# Side-chain swaps in a minibinder against pseudouridine 5-phosphate glycosidase

The target is bacterial pseudouridine 5-phosphate glycosidase.

Target sequence: MNFSQEVTTAKQQGKPIVALESTIISHGMPYPQNVKMAKTVEDIIRKEGAIPATIAIIDGKIKIGLEEDELELLASSSEVIKVSRRDLAETIATNRIGANHCSFNNDFVLN

Starting binder: LNFRKTDDYDPADAGGGDAEVFEAPATPDEKVYLIITKDPNNPRLATAFLVIKDKDGNIIRQPPP

Here is the predicted structure of the unmutated complex.
């Protein structure tokens, strides 16, 4: 499980963290509108004084907070699958790219 | 997209609790709502998700995994 530098710093400083489901990027809108929306959402969260933590499975890892190139990957790839808690271990084991929805975001950020 | 904070949202979209909601027109026929809800057990954590509504107010939801 990987926390981005920004999320790590926010946890250390006690800043508010906003968990985001990554399915908004991969399955909501066509590219490039989807990645533009994702970046806009992250900007809103930062302007409100919080730190965005978009969650996805990339390279067999649970990523908490995504870099820009990872957002682009989710937005443009046709190989991104939707992941539930049940599918998480299989997605990691098969090294697939997974977009999560909010059913398990809280557990990752809190721990 | 031009998100702005709104108080004109259906509380059911936010789970009936306190939320910060932003709205933006996505297309002439669709609006996007960004809904930020705080974790009741951890005041330093919130969750954000999107709700897309058509011009009739119907929710267009992403299918479950």
């Amino acid at each position: 499980m990987n926390f981005s530098q920004e999320v790590t710093t926010a946890k250390q400083q006690g800043k508010p963290i906003v968990a985001l489901e990554s399915t908004i990027i991969s399955h909501g809108m066509p590219y490039p509108q989807n990645v533009k929306m994702a970046k806009t959402v992250e900007d809103i969260i930062r302007k409100e004084g919080a730190i965005p933590a978009t969650i996805a499975i990339i390279d067999g890892k649970i990523k908490i907070g995504l870099e820009e190139d990872e957002l682009e990957l989710l937005a443009s790839s046709s190989e991104v699958i939707k992941v539930s808690r049940r599918d998480l271990a299989e997605t990691i084991a098969t090294n697939r790219i997974g977009a999560n929805h909010c059913s398990f975001n809280n557990d990752f950020v809190l721990n | 997209l031009n998100f702005r904070k709104t108080d004109d949202y259906d509380p059911a979209d936010a789970g009936g609790g306190d939320a910060e909601v932003f709205e933006a027109p996505a297309t002439p026929d669709e609006k996007v709502y960004l809904i930020i809800t705080k974790d009741p057990n951890n005041p330093r954590l919130a969750t954000a998700f999107l709700v897309i509504k058509d011009k009739d107010g119907n929710i267009i939801r992403q299918p479950p995994p």

All structures and effects described here come from computation, not from experiment.

## Ala48 to Arg and Phe49 to Lys

Swapping the binder's Ala48 to Arg and Phe49 to Lys is predicted to be strongly deleterious. In the starting design, our first template, Ala48 lies in the third strand, hydrogen-bonding backbone to backbone with target Ala19 and resting against target Leu20. Its neighbor Phe49 only grazes target Glu21. The variant cannot be placed reliably on the target. A long, charged arginine may not fit where two strands pair, though the lysine could also contribute.

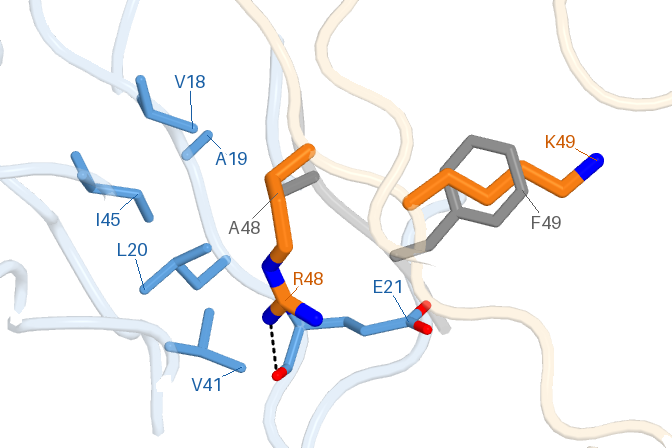
Ala48 to Arg and Phe49 to Lys near target Ala19, Leu20 and Glu21, with old side chains in gray, new ones in orange and target residues in blue. Each close-up shows one of several predicted models, with close polar atoms joined by dashes; a bond that most other predictions lack is treated as absent in the text.

## Arg61 to Trp

The variant with Arg61 to Trp ranks better and becomes the template. The arginine, in a binder loop, has no lasting contact, whereas tryptophan lies against the target's helical residues Thr23, Ile24 and Gly28. A broad ring probably suits this patch because it can cover both the isoleucine and the flat surface left by glycine. Elsewhere, binder Phe3, Phe49 and Pro63 gain contacts with target Val41, Cys102 and Glu21, respectively.

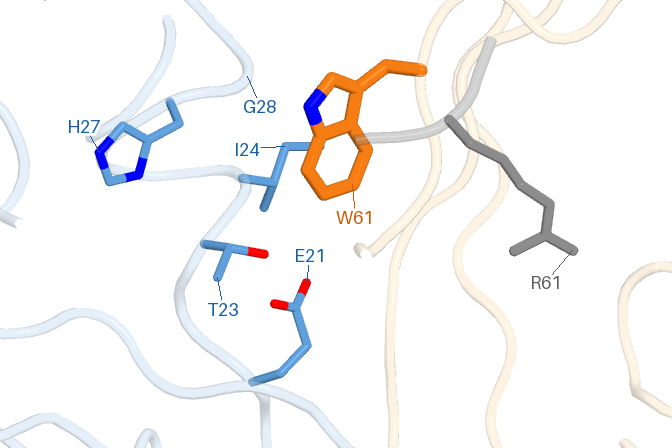
Arg61 to Trp beside target Thr23, Ile24, His27 and Gly28.

## Lys5 to Arg and Val32 to Leu

Together, Lys5 to Arg and Val32 to Leu are predicted to boost binding, and both are carried forward. Neither old residue holds a steady contact. In the binder's opening loop, Arg5 now forms a salt bridge with target Glu48, while Leu32, in the second strand, just reaches target Ile24 and Met37. Either gain could explain the result, which comes despite binder Leu34 losing target Ile44 and binder Phe49 losing target Cys102.

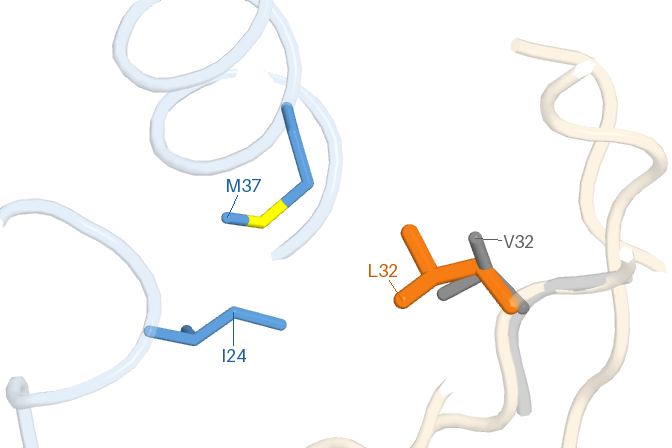
Val32 to Leu near target Ile24 and Met37.

## Ala48 to Pro

Ala48 to Pro is predicted to weaken binding severely, so the template stays. The alanine's backbone pairs with target Ala19 and Glu21, and the residue fits against target Leu20. With proline, no convincing complex emerges. Proline has no amide hydrogen to donate and its ring restricts the backbone, so it likely disrupts the pairing between binder and target.

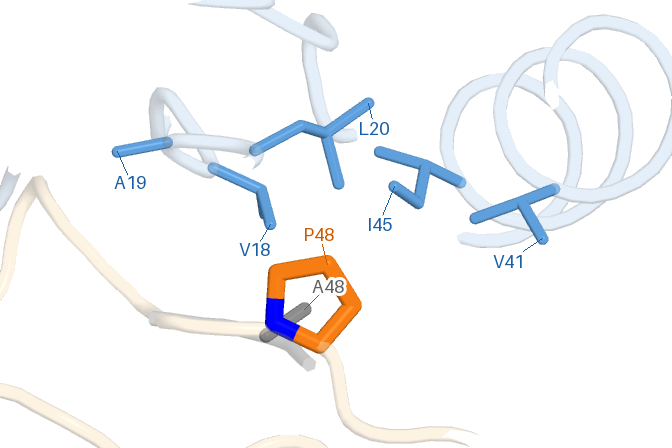
Ala48 to Pro beside target Val18, Ala19 and Leu20.

## Ile36 to Glu

Swapping Ile36 to Glu gives a variant that ranks worse and is set aside. Both side chains reach from the binder's second strand to target Val18, but glutamate brings a negative charge close to target Glu48. Binder Arg5 loses its salt bridge, and binder Phe22 and Ala48 lose target Ile44 and Leu20, although binder Ala46 picks up target Val18. Charge repulsion beside a nonpolar contact is the likely cost.

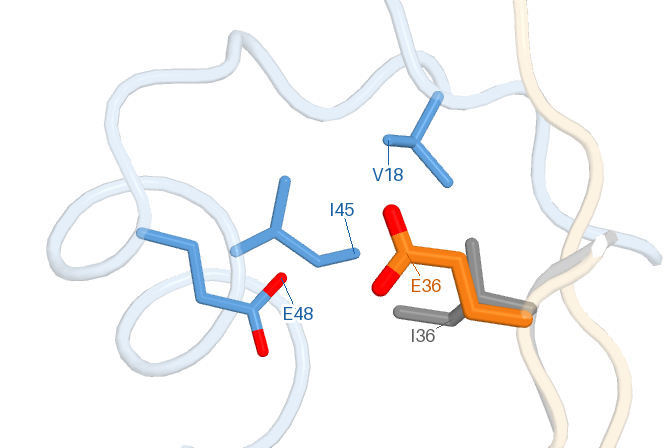
Ile36 to Glu near target Val18, Ile45 and Glu48.

## Phe22 to Gln and Thr47 to Val

The combination of Phe22 to Gln and Thr47 to Val ranks far worse and is dropped. In the binder's first strand, Phe22 spans target Ile44 and Glu48, while glutamine keeps only Ile44. In the third strand, Thr47 brushes target Val18, Ala19 and Asn106, while valine settles against Asn106.

Contacts also shift along the target helix. Binder Leu1 leaves Met37, and binder Phe3 trades Thr40 and Val41 for Glu48. Binder Leu34 and Ile52 gain target Ile45 and Met29. Losing the aromatic ring may unsettle this edge of the interface, but the two swaps cannot be judged separately.

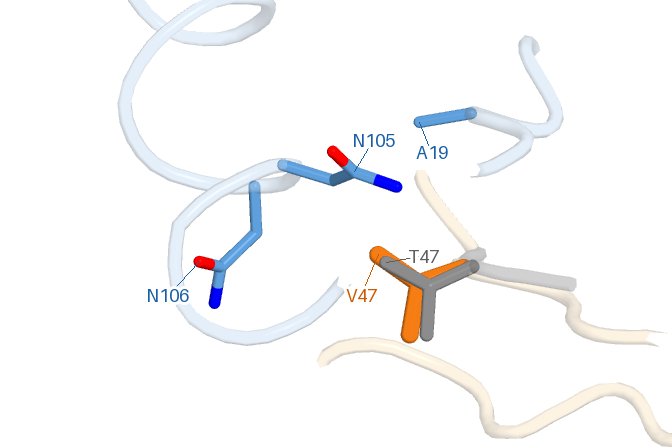
Thr47 to Val near target Ala19, Asn105 and Asn106.

## Ala46 to Arg and Ala48 to Phe

A large loss of binding is predicted for Ala46 to Arg with Ala48 to Phe, and neither is kept. Both alanines pair with the target's backbone, Ala46 at Ile17 and Ala19, and Ala48 at Ala19 and Glu21. The variant finds no dependable binding position. Alternate residues in a strand point the same way, so these swaps add bulk to the same face, and either might hold the strands apart.

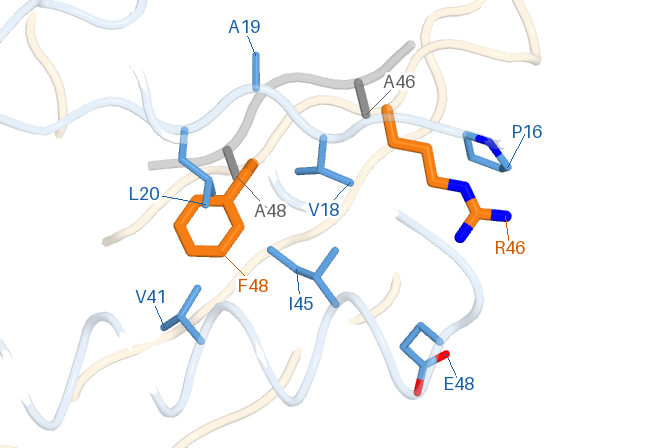
Ala46 to Arg and Ala48 to Phe near target Pro16, Val18, Ala19 and Leu20.

## Leu34 to Phe and Ala48 to Ile

Leu34 to Phe with Ala48 to Ile is also predicted to be highly deleterious, leaving the template unchanged. Binder Leu34, in the second strand, touches target Val41, and binder Ala48 sits against target Leu20. The modelled complex is too uncertain to assign new contacts. Both replacements are nonpolar and isoleucine favors strands, so crowding at one or both sites is a plausible cause.

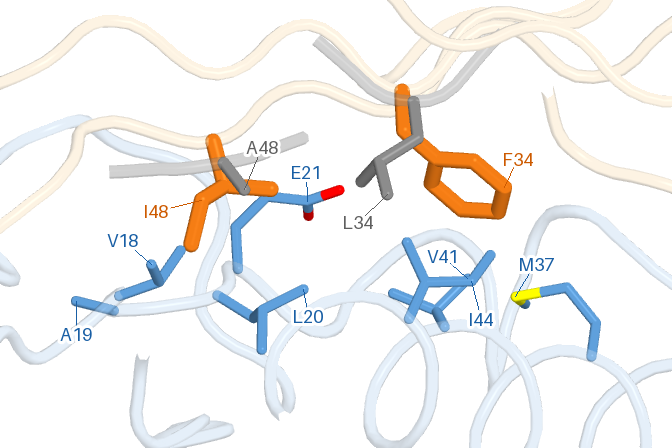
Leu34 to Phe and Ala48 to Ile, overlaid on the template's pose, near target Leu20, Met37 and Val41.

## Thr37 to Lys

Thr37 to Lys is predicted to be beneficial, and this variant becomes the template. The position lies in the binder's second strand, and neither threonine nor lysine makes a steady contact with the target. The contacts therefore do not explain the gain.

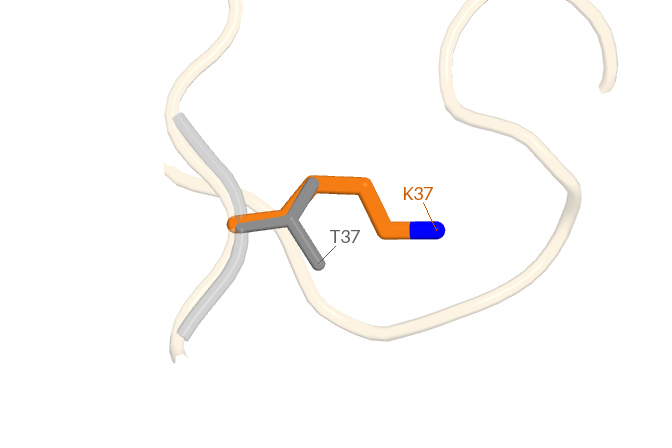
Thr37 to Lys, with no target residue near enough to be drawn.

## Phe3 to Leu and Pro63 to Arg

The swaps Phe3 to Leu and Pro63 to Arg are predicted to diminish binding and are not retained. From the binder's opening loop, Phe3 covers target Thr40, Val41 and Ile44. Leucine gives up Thr40, which binder Leu1 then touches. In the tail, Pro63 skims target Glu21 and Thr23, and arginine forms a salt bridge with Glu21. That bridge is evidently not enough, perhaps because the variant loses aromatic surface, proline's stiffness or both.

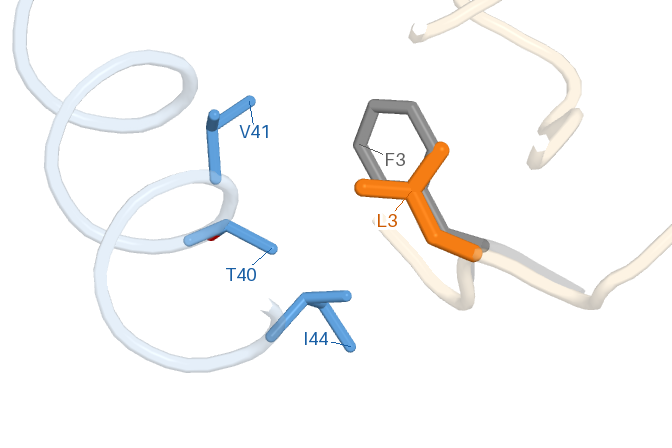
Phe3 to Leu against target Thr40, Val41 and Ile44.

## Leu50 to His

With Leu50 to His, the design ranks worse, so leucine stays. From the binder's third strand, leucine contacts target Ile24 and Met37. Histidine keeps Ile24 and touches Val41, while Met37 passes to binder Leu32. All three target side chains are nonpolar, which probably makes this a poor setting for histidine's ring nitrogens.

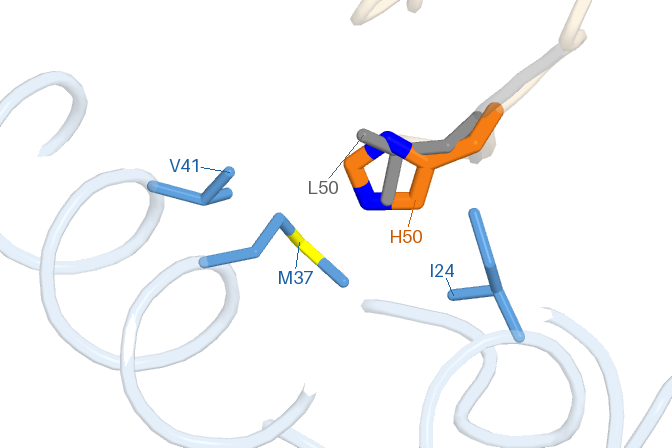
Leu50 to His among target Ile24, Met37 and Val41.

## Ala12 to Glu and Phe49 to Trp

Ala12 to Glu together with Phe49 to Trp is predicted to strengthen binding, and both enter the template. Binder position 12 is in a loop and has no stable target contact before or after. At position 49, both rings lie against target Glu21. The larger tryptophan may cover more of that side chain, but no new partner appears, and neither swap can be credited alone.

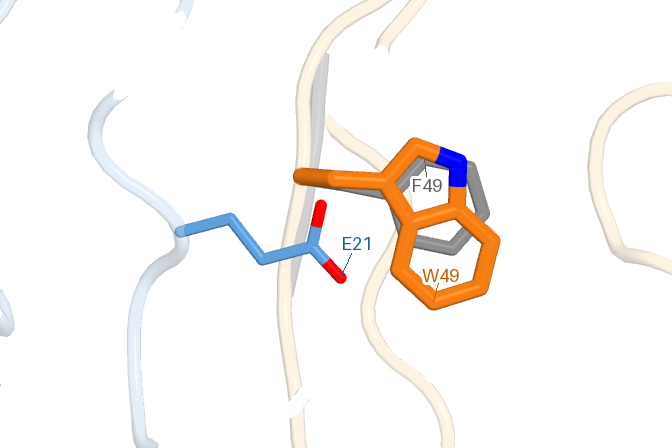
Phe49 to Trp beside target Glu21.

## Leu34 to Ala

The Leu34 to Ala variant ranks much worse and is discarded. Leucine reaches from the binder's second strand to target Val41, while alanine makes no steady target contact. Shortening the side chain probably leaves a gap against the target helix, and it may loosen the binder's own packing too.

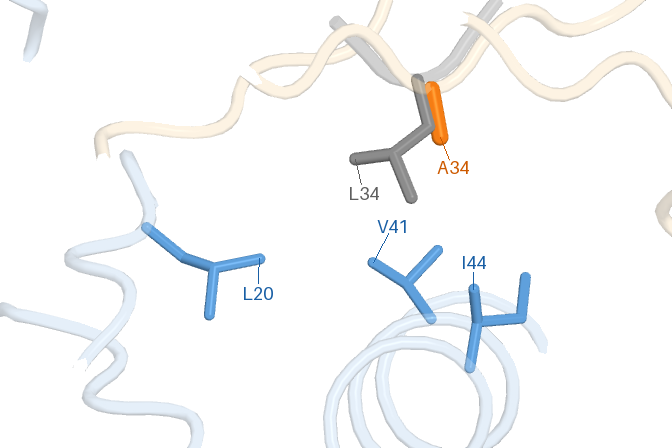
Leu34 to Ala near target Leu20, Val41 and Ile44.

## Leu50 to Tyr

Leu50 to Tyr is predicted to weaken binding, and the template stands. Leucine in this template touches target Ile24, Met37 and Val41. Tyrosine keeps all three and adds target Glu21, while binder Leu32 gains target Met37. Wider contact need not mean a better fit: like histidine, tyrosine brings a rigid ring and a polar group to a site that seems to prefer an aliphatic chain.

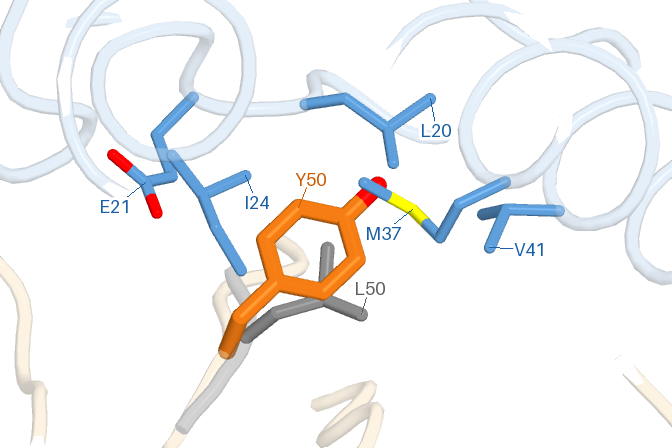
Leu50 to Tyr among target Glu21, Ile24, Met37 and Val41.

## Phe22 to Tyr

Phe22 to Tyr is predicted to be neutral, so the template keeps phenylalanine. Both rings rest on target Ile44 and Glu48, and the tyrosine adds a hydrogen bond to Glu48. Binder Trp61 also gains a hydrogen bond to the backbone of target His27, but binder Arg5 loses its salt bridge to Glu48. The gains and the loss may roughly cancel.

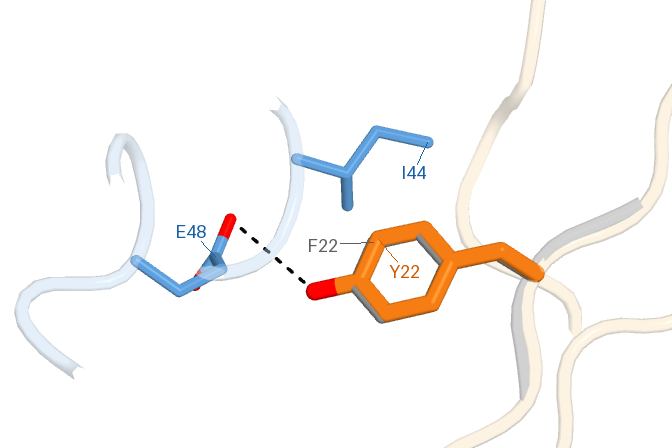
Phe22 to Tyr beside target Ile44 and Glu48.

## Pro65 to Leu

Swapping Pro65 to Leu is predicted to diminish binding sharply and is not carried forward. This proline ends the binder chain, and its backbone hydrogen-bonds to target His101. Leucine only brushes the histidine, and a new contact between binder Pro63 and target Glu21 does not compensate. The proline ring may hold the chain end in the shape that the hydrogen bond requires.

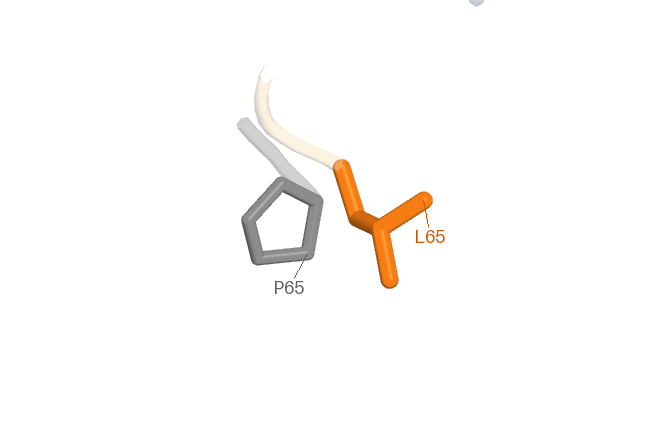
Pro65 to Leu, with no target residue lying within drawing range.

## Leu32 to Ile

Leu32 to Ile ranks far worse, and leucine remains. In the binder's second strand, leucine lightly touches target Ile24, Met29 and Met37, and isoleucine keeps only the two methionines. Like the original valine, isoleucine branches next to the backbone, which may suit this spot less well. So small a change in contacts does not explain the size of the loss.

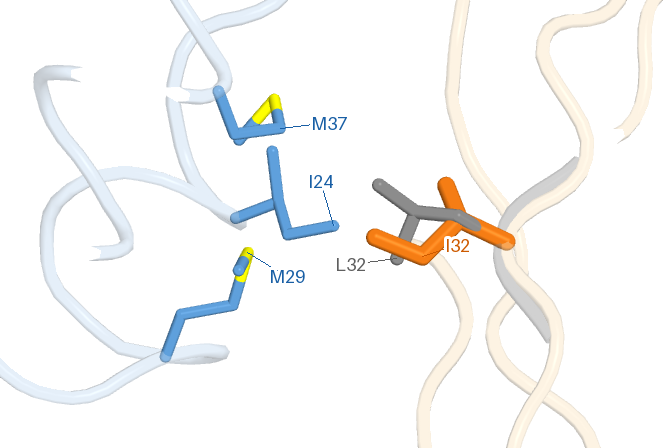
Leu32 to Ile near target Ile24, Met29 and Met37.

## Arg44 to Met and Ala48 to Met

The pair Arg44 to Met and Ala48 to Met is predicted to be strongly deleterious and is dropped. Arg44, in the loop before the binder's third strand, touches target Gly14 and pairs its backbone with target Ile17. Binder Ala48 continues the pairing at target Ala19 and Glu21. The variant has no trustworthy placement, as with every other variant that replaces Ala48. Even flexible methionine may be too large there, though losing Arg44 could also matter.

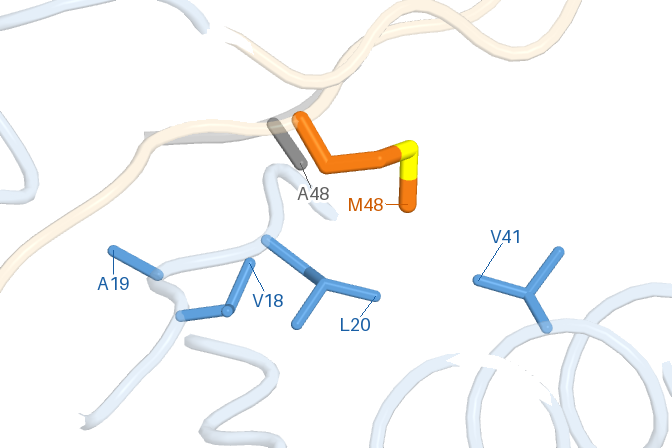
Ala48 to Met near target Val18, Ala19, Leu20 and Val41.

## Leu50 to Asn

Leu50 to Asn ranks worse, so the template is unchanged. Of leucine's target partners, Ile24, Met37 and Val41, asparagine retains only Ile24, and binder Leu32 again takes up Met37. Its short, polar side chain probably fills the nonpolar site poorly, consistent with the histidine and tyrosine results.

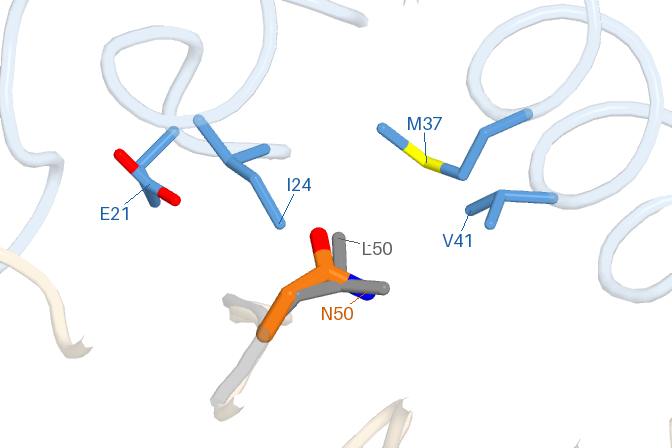
Leu50 to Asn near target Ile24, Met37 and Val41.

## The resulting design

The best design carries Lys5 to Arg, Ala12 to Glu, Val32 to Leu, Thr37 to Lys, Phe49 to Trp and Arg61 to Trp. It ranks far better than the starting binder, and its interface is predicted with confidence.

Final binder: LNFRRTDDYDPEDAGGGDAEVFEAPATPDEKLYLIIKKDPNNPRLATAWLVIKDKDGNIIWQPPP

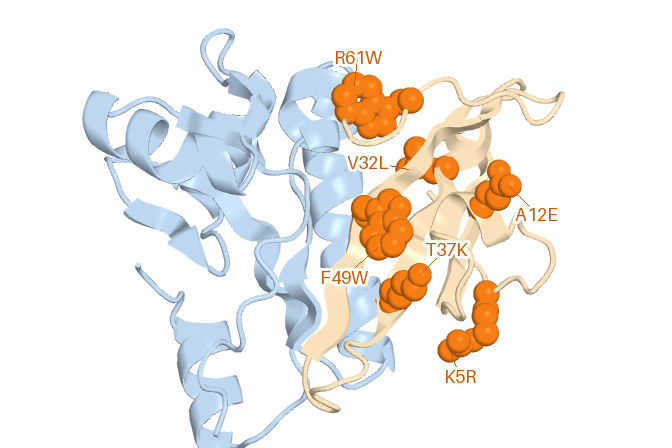
The whole final complex, with the target in pale blue, the binder in pale orange and the side chains that differ from the start as orange spheres.

## What the predictions favor

The predictions favor a binder whose backbone pairs with target Ile17, Ala19 and Glu21, here through Arg44, Ala46 and Ala48. Alanine is the preferred choice at binder position 48. Every replacement there fares far worse, although only proline is tested alone.

Around this strand, nonpolar side chains of matching shape are favored. Binder Leu50 meets target Ile24, Met37 and Val41, binder Leu34 meets Val41, and binder Ile36 meets Val18. Position 32 prefers leucine to isoleucine. Aromatic rings suit the target's helices, with binder Phe3 over Thr40, Val41 and Ile44, Phe or Tyr at 22 over Ile44 and Glu48, and Trp61 over Thr23, Ile24 and Gly28.

At the edges, the favored design places Arg5 against target Glu48, Trp49 against target Glu21 and Pro65 where its backbone can bond to target His101. The predictions argue against added negative charge near target Glu48, polar groups at binder position 50, shrinking Leu34, and bulk or proline where the strands pair.